Designing a nanobody against the bacterial UPF0235 protein DRQ02_01205

Target, DRQ02_01205: MSKISVRVYPNASKDEILGFDGRGRLKVSVCVPPVKGAANKHLIKLLAKRLGIAKSQISILSGEKSRDKLIEISEIAESPADLLKEKSP

Starting nanobody (VHH): QVQLQESGGGLVQAGGSLRLSCAGSGRFENVYLTAWFRQAPGKEREFVSSINTIGDKLVYRDSVKGRFTIARDNAANAVYLQMNSLKPEDTAVYYCAARHIVGDDVYWGQGTQVTVSS

Folding the sequences together gives this model.
């Protein structure tokens, strides 16, 4: 199991992973307001896609209603080789 | 953007050791998955080993387990492959590849030749 700190920026123009800041938090923007878990749903979907894992492998450990979240990722994962086999023709 | 450069290849006798380096430039702090692949003449490129810093996960091809060790040095912006007990079948061009957390980009190095003589 791995944990990552995430900073969420809601009301953005698109869902986007912006990279790590100097404190080791992953910056993420989402194109929805921070209401009724909409931002959390977009965050989980975006992380799952980027990391090549199922949404069920991602859970919010703390900060569910906060822009600063602690995310847990299950170690049940696809082969890392499959993540790198894709190449631009 | 990340540029990758492999080094450390060369000619070695069977049973010997080499340490490959994959040095990254640019925004290497955003690289979460790095892998080594190898390709012998006339063969398809094959997976060797990977390190995923988000999952704290190391993966090895079965034929190299116990002989090869992958490690990441964040201070040097580099990933290493320590190759011990080398065999002639390990002869190949070794490539590093990296997946960046920003975007869907995968970056490939130019390769470094490893030749293991009997």
């Amino acid at each position: 199991m791995s944990k990552i700190s995430v900073r969420v920026y809601p009301n953005a123009s698109k869902d986007e992973i912006l990279g790590f800041d100097g404190r080791g938090r992953l910056k993420v923007s989402v194109c929805v307001p921070p209401v009724k878990g909409a931002a959390n749903k977009h965050l989980i979907k975006l992380l799952a896609k980027r990391l090549g894992i199922a949404k069920s492998q991602i859970s919010i450990l703390s900060g569910e209603k906060s822009r600063d979240k602690l995310i847990e990722i299950s170690e049940i994962a696809e082969s890392p080789a499959d993540l790198l086999k894709e190449k631009s023709p | 953007q990340v540029q990758l450069q492999e080094s450390g290849g060369g000619l070695v006798q069977a049973g010997g050791s080499l340490r490959l380096s994959c040095a990254g430039s640019g925004r290497f702090e955003n690289v979460y998955l790095t892998a080594w692949f190898r390709q012998a003449p006339g063969k398809e490129r094959e997976f060797v080993s990977s390190i995923n810093t988000i999952g704290d996960k190391l993966v090895y091809r079965d034929s190299v387990k116990g002989r090869f060790t992958i490690a990441r040095d964040n201070a040097a912006n580099a990933v290493y492959l320590q190759m011990n007990s080398l065999k002639p079948e390990d002869t190949a061009v070794y490539y590093c590849a990296a997946r960046h957390i920003v975007g869907d980009d995968v970056y490939w190095g130019q390769g470094t030749q490893v030749t293991v003589s009997s």

The site spans target helices bearing R50, L51, P80, A81, L83 and L84, strands bearing S2, I4, I17, F20, L26 and I73, and nearby loops. Numbering is sequential along each chain and follows no antibody scheme. All structures and effects on binding here are computed: plausible predictions, presumably, but not measurements.

Each step makes substitutions in the baseline, the best binder so far, which is initially the starting nanobody.

1. Binder E29, in CDR1, only grazes target F20. What does E29D do? Result: The predicted effect is strongly negative, and the binder has no reliable placement. The charge is unchanged, and so faint a contact does not explain the cost of a shorter side chain.

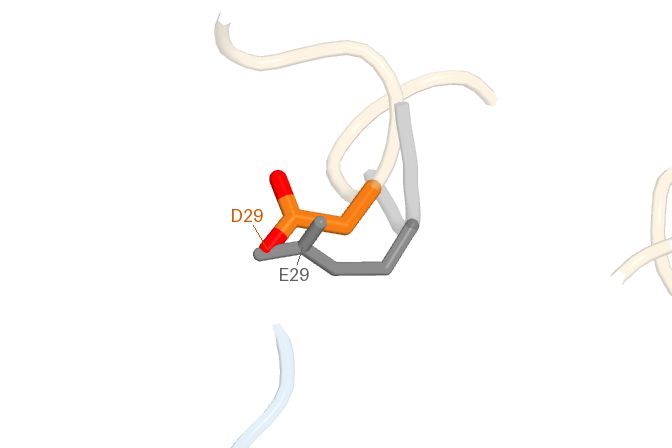
E29D laid onto the baseline pose, with the old side chain gray and the new one orange; target residues, blue in close-ups, are too distant to appear here. Dashes in these pictures mark polar contacts in a single prediction; the text counts only contacts that most of the models share.

2. In CDR3, the backbone of G103 hydrogen-bonds to target R50. How does G103L fare? Result: It scores far below the baseline, with an uncertain pose. Leucine may crowd this version of the loop or restrict a bend that glycine allows.

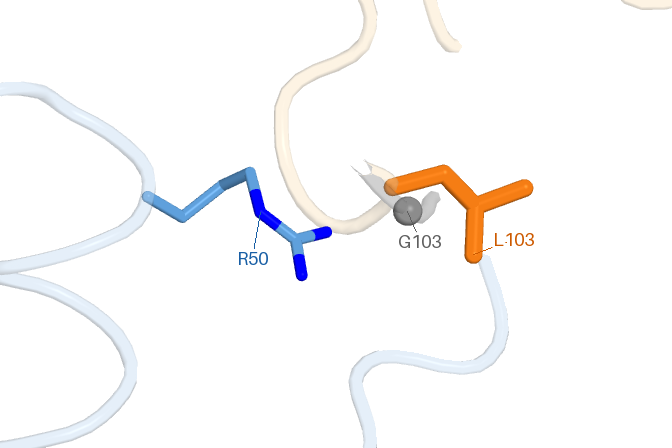
G103L laid onto the baseline pose, with target R50.

3. Y32 in CDR1 hydrogen-bonds to the backbone of target R50 and rests against target L51, while D56 in CDR2 brushes target S2. What follows from Y32Q with D56E? Result: The pair is far inferior by the score, and no dependable complex emerges. Losing the aromatic ring is a plausible cause, but neither substitution is tested alone.

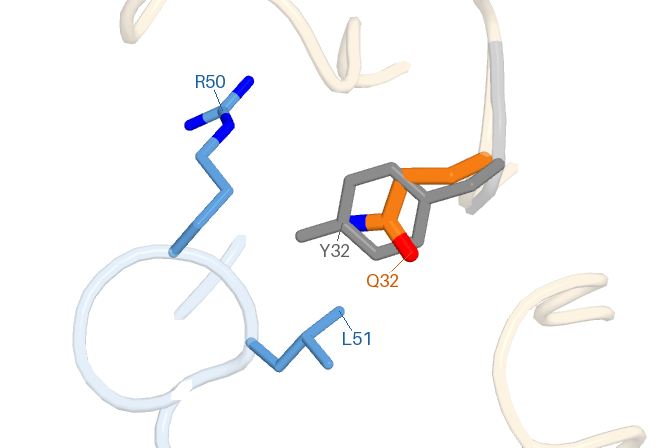
Y32Q with target R50 and L51.

4. R27 in CDR1 has no lasting contact, whereas I54 in CDR2 touches target L51 and bonds through its backbone to target S2. What happens with R27G and I54V? Result: They are predicted to diminish binding sharply, leaving the pose unresolved. Valine may fill less hydrophobic space, or glycine may loosen CDR1.

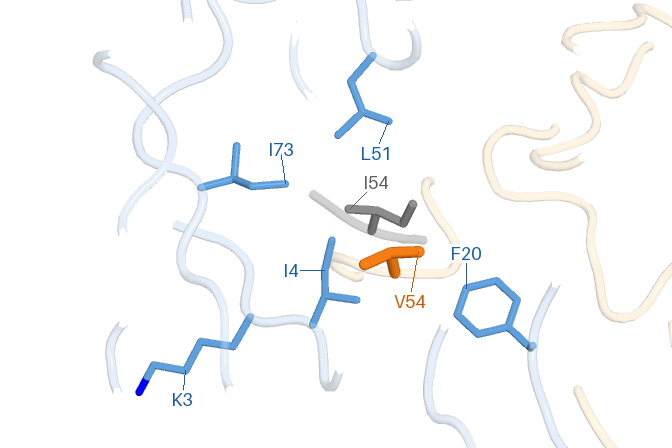
I54V with target K3, I4, F20, L51 and I73.

5. L33 in CDR1 lies against target L83 and L84. How does L33D compare? Result: It scores far below the baseline and cannot be placed with confidence. Burying a carboxylate against leucines probably strips it of water without supplying a polar partner.

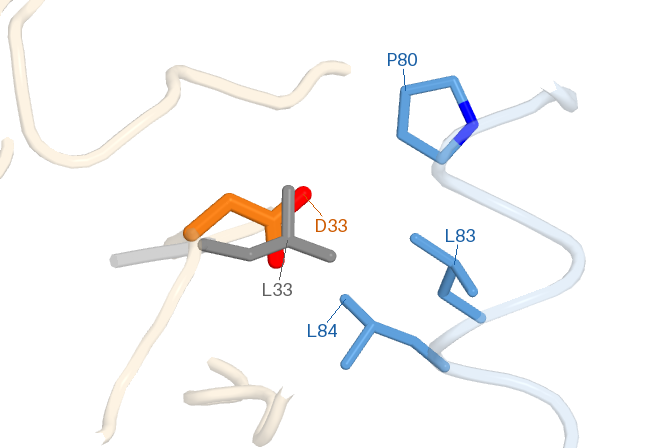
L33D laid onto the baseline pose, with target P80, L83 and L84.

6. Binder G103 still has its backbone bond to target R50. What is the effect of G103W? Result: The predicted effect is strongly negative, with no trustworthy pose. As with leucine, a bulky side chain seems ill-suited to this part of the loop.

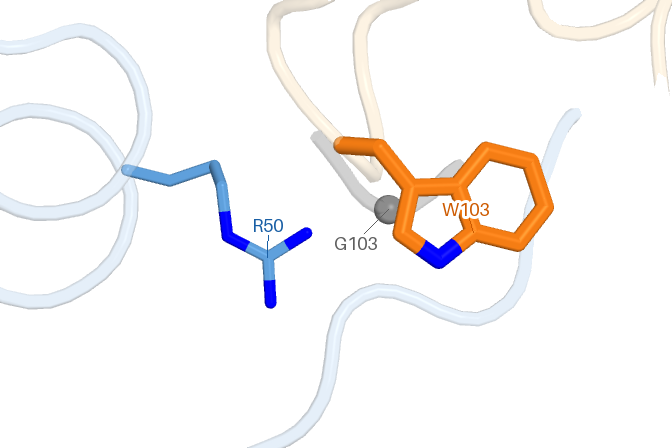
G103W with target R50.

7. Binder E29 and D56 lightly touch target F20 and S2, respectively. What do E29D and D56N do together? Result: The variant is far inferior by the score, and its placement is unclear. E29D alone has a similar outcome in step 1, so little can be inferred about D56N.

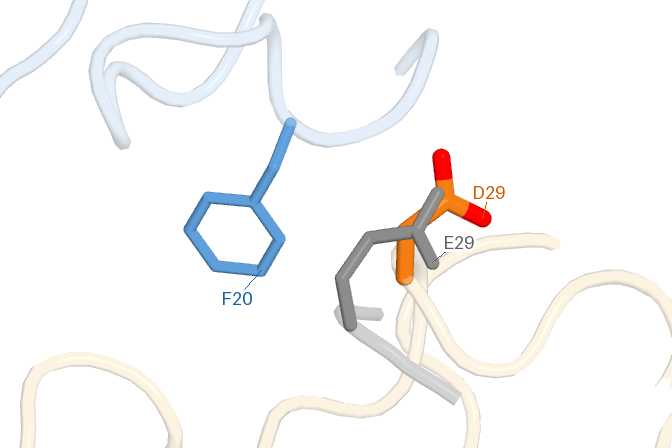
E29D with target F20.

8. I101 in CDR3 nestles among target I17, F20 and L26, its backbone bonded to target R50, while binder D56 skims target S2. How do D56G and I101L fare? Result: They score about level with the baseline and are not kept. G56 has no stable contact, and L101 retains only F20 and the R50 bond. Binder A97 and D104 gain packing against target L84 and R50, respectively, while G103 loses its bond. Leucine probably preserves enough of isoleucine's size and hydrophobicity.

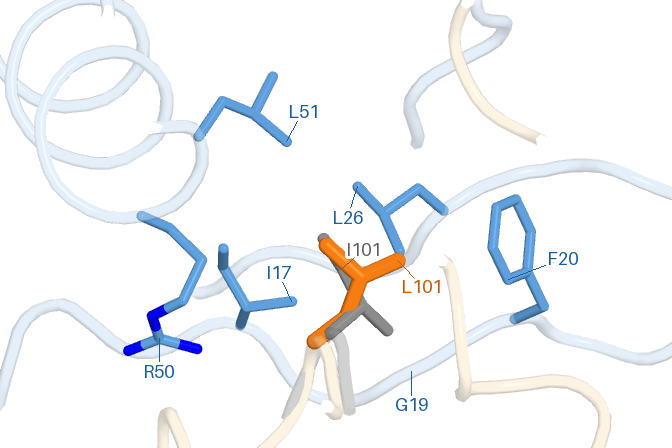
I101L with target I17, G19, F20, L26, R50 and L51.

9. R99 in CDR3 leans on target L83 and hydrogen-bonds to its backbone. What does R99P do? Result: It is predicted to diminish binding greatly, and no convincing pose is found. Proline cannot donate that hydrogen bond and may also distort CDR3.

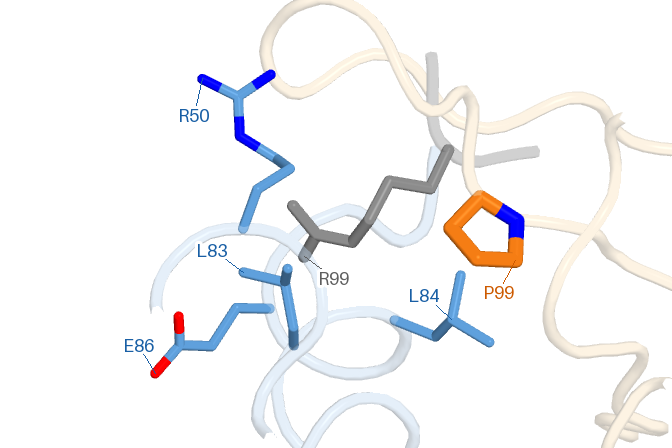
R99P with target R50, L83, L84 and E86.

10. Binder S50, in CDR2, sits against target P80. What comes of S50R? Result: The design scores far below the baseline, with the binder's position in doubt. A long, charged side chain probably lacks room beside the proline ring.

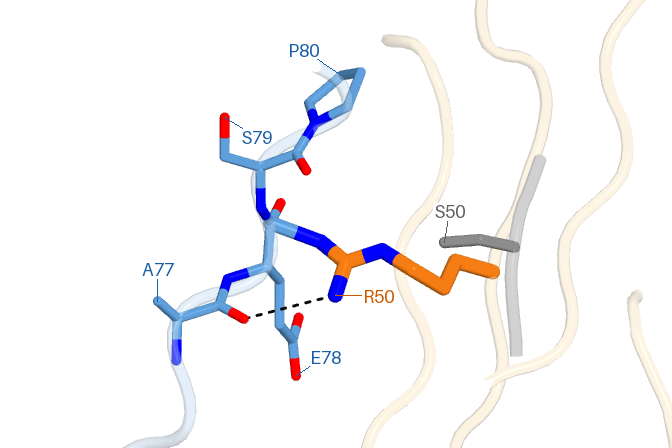
S50R with target A77, E78, S79 and P80.

11. D104 in CDR3 forms a salt bridge with target R50, and binder D56 just reaches target S2. How does D56R with D104G compare? Result: The predicted effect is positive, and both substitutions enter the baseline. R56 has no persistent contact, G104 only grazes target R50, and G103 loses its bond. Binder F37 gains contact with target A81, and A97 with target L84, while binder R99 sits near the like-charged target R50. A more flexible CDR3 may allow packing that outweighs the salt bridge, but neither substitution can be credited separately.

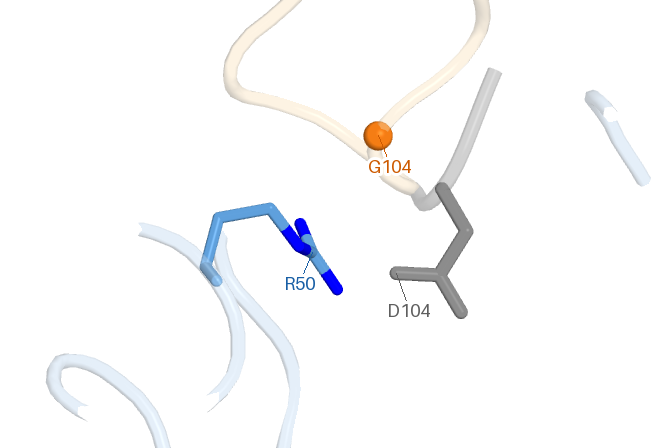
D104G with target R50.

12. The backbone of G55 in CDR2 hydrogen-bonds to target S2. What is the effect of G55L? Result: It scores above the baseline and is carried forward. L55 trades that bond for contact with target I73, and binder R56 now rests on target S2. The added hydrophobic contact likely more than repays the lost bond.

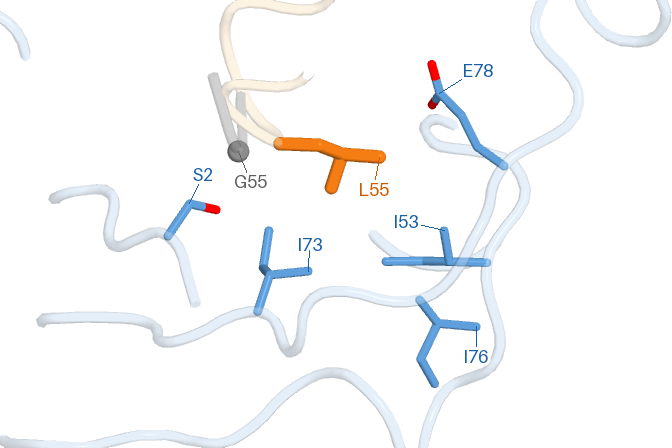
G55L with target S2, I53, I73, I76 and E78.

13. H100 in CDR3 makes marginal contact with target R50. What does H100S do? Result: It is predicted to boost binding and joins the baseline. S100 is similarly peripheral, but binder I101 gains contact with target L51. Binder N30, I54 and V102 lose packing against target G19, F20 and L18, respectively. The smaller residue may help its neighbour I101 settle, though these mixed changes do not clearly explain the gain.

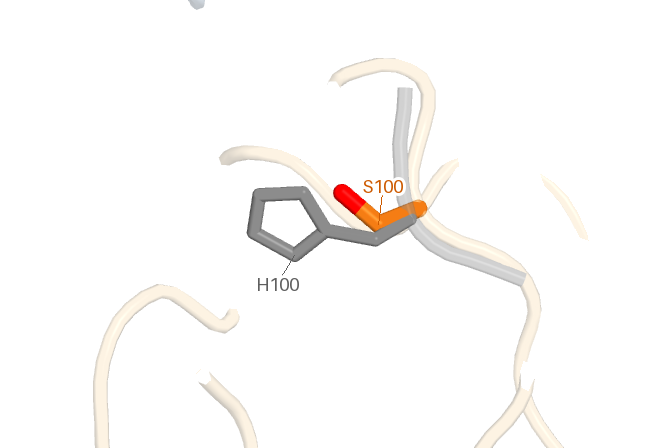
H100S, with no target residue near enough to draw.

14. N52 in CDR2 hydrogen-bonds to target E78, and V106 in CDR3 touches target L84. What follows from N52Y with V106I? Result: The pair is inferior by the score and is dropped. Y52 bonds to the backbone of target E78 and meets P80, while I106 shifts to target L83 and E86. Despite some new contacts elsewhere, binder L33 loses target P80 and L84, and I54 loses target L51. Either larger residue could be displacing established packing.

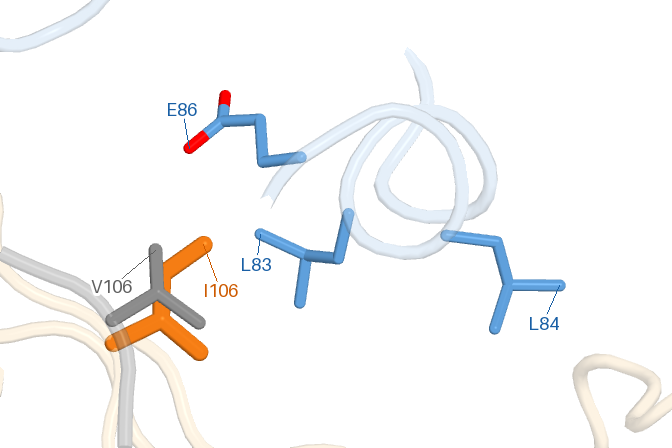
V106I with target L83, L84 and E86.

15. Binder I101 now contacts target I17, F20, L26, R50 and L51, and its backbone bonds to R50. How does I101Y fare? Result: The predicted effect is strongly negative. Y101 keeps only I17 and adds a hydrogen bond to the backbone of target G19, while binder N30 and N52 lose their bonds. The large, flat ring probably fits this hollow poorly.

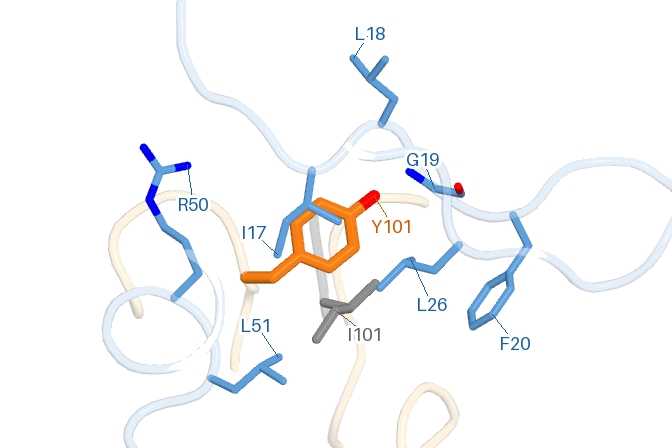
I101Y with target I17, L18, G19, F20, L26, R50 and L51.

16. Binder I54 touches target I4 and L51 and bonds through its backbone to target S2, while I101 occupies the hollow around target F20. What happens with I54A and I101K? Result: The variant scores far below the baseline and yields no credible pose. Alanine removes hydrophobic bulk and lysine brings charge to a nonpolar patch, so either could contribute.

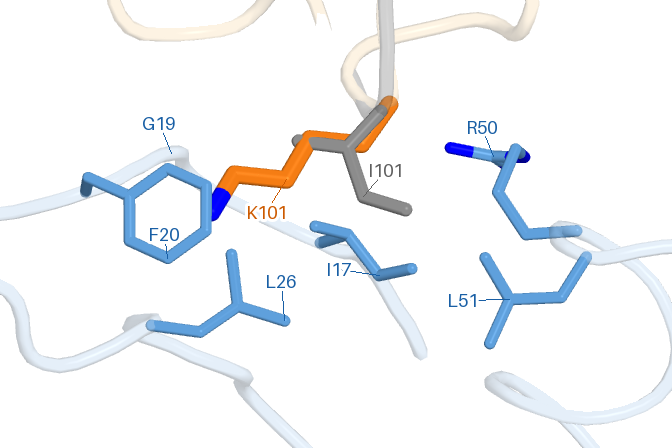
I101K laid onto the baseline pose, with target I17, G19, F20, L26, R50 and L51.

17. K57 in CDR2 hydrogen-bonds to the backbone of target I76. What does K57R do? Result: The predicted effect is roughly neutral, so K57 stays. R57 forms a salt bridge with target E75 instead, apparently exchanging one polar interaction for another of similar worth.

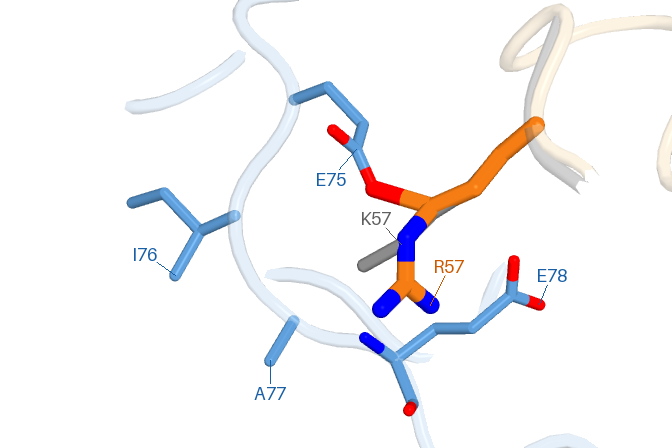
K57R with target E75, I76, A77 and E78.

18. Binder I101 remains among target I17, F20, L26, R50 and L51. What is the effect of I101K alone? Result: It is predicted to diminish binding sharply. K101 touches target I17, bonds to that residue's backbone and keeps its own backbone bond to R50, but its other packing disappears. Binder N30, N52 and I54 also lose hydrogen bonds. Charge seems unwelcome in this hollow, and I101K could by itself account for the drop in step 16.

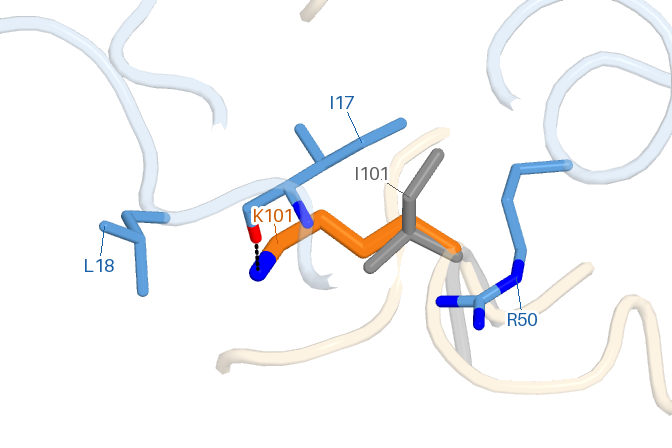
I101K, with the baseline binder laid onto the new pose beside target I17, L18 and R50.

19. Binder G103 now only brushes target R50. How does G103T compare? Result: It scores about the same as the baseline and is not adopted. T103 also brushes R50, and the backbone of binder V102 gains a bond to that residue. Binder F47 loses contact with target P80, and N52 its bond to target E78. Threonine may be tolerated because it is smaller than leucine or tryptophan, or because the loop has changed since steps 2 and 6.

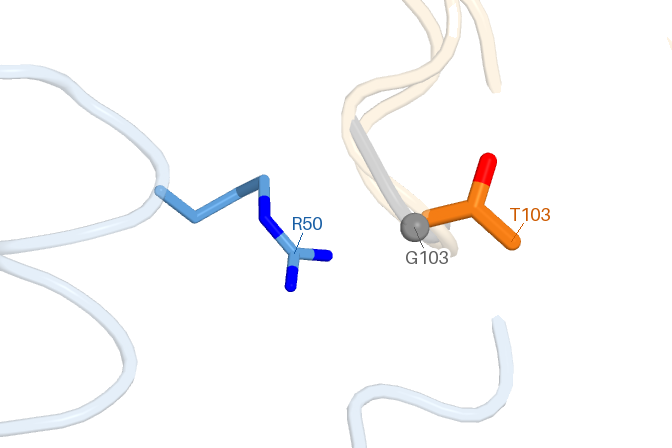
G103T with target R50.

The best design overall comes from step 13. It carries G55L, D56R, H100S and D104G, scores far above the starting nanobody and has a confidently predicted interface.

Final nanobody: QVQLQESGGGLVQAGGSLRLSCAGSGRFENVYLTAWFRQAPGKEREFVSSINTILRKLVYRDSVKGRFTIARDNAANAVYLQMNSLKPEDTAVYYCAARSIVGGDVYWGQGTQVTVSS

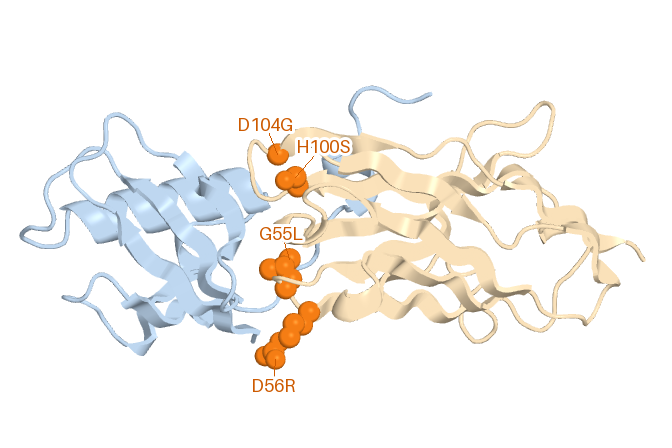
The whole final complex, with the target pale blue, the binder pale orange and side chains that differ from the start as orange spheres.

For this target, the predictions favor well-fitted hydrophobic side chains on the binder. Position 101 suits a branched aliphatic residue, isoleucine or perhaps leucine, facing target I17, F20, L26 and L51. Leucine at 55 reaches target I73, and the neighbouring I54 covers target I4 and L51. L33 meets the target helix from P80 to L84, alongside binder F37, F47, V59, A97 and V106, whose individual contributions are untested.

Around this core, the predictions favor keeping binder E29, a small S50 and the hydrogen-bonding R99, and more tentatively Y32 and N52. They prefer serine to histidine at 100, and favor G104 together with R56. Lysine and arginine serve about equally at 57, as do glycine and threonine at 103 in the final loop. They disfavor aspartate at 29 or 33, arginine at 50, proline at 99, lysine or tyrosine at 101 and, at least in the starting loop, bulky residues at 103.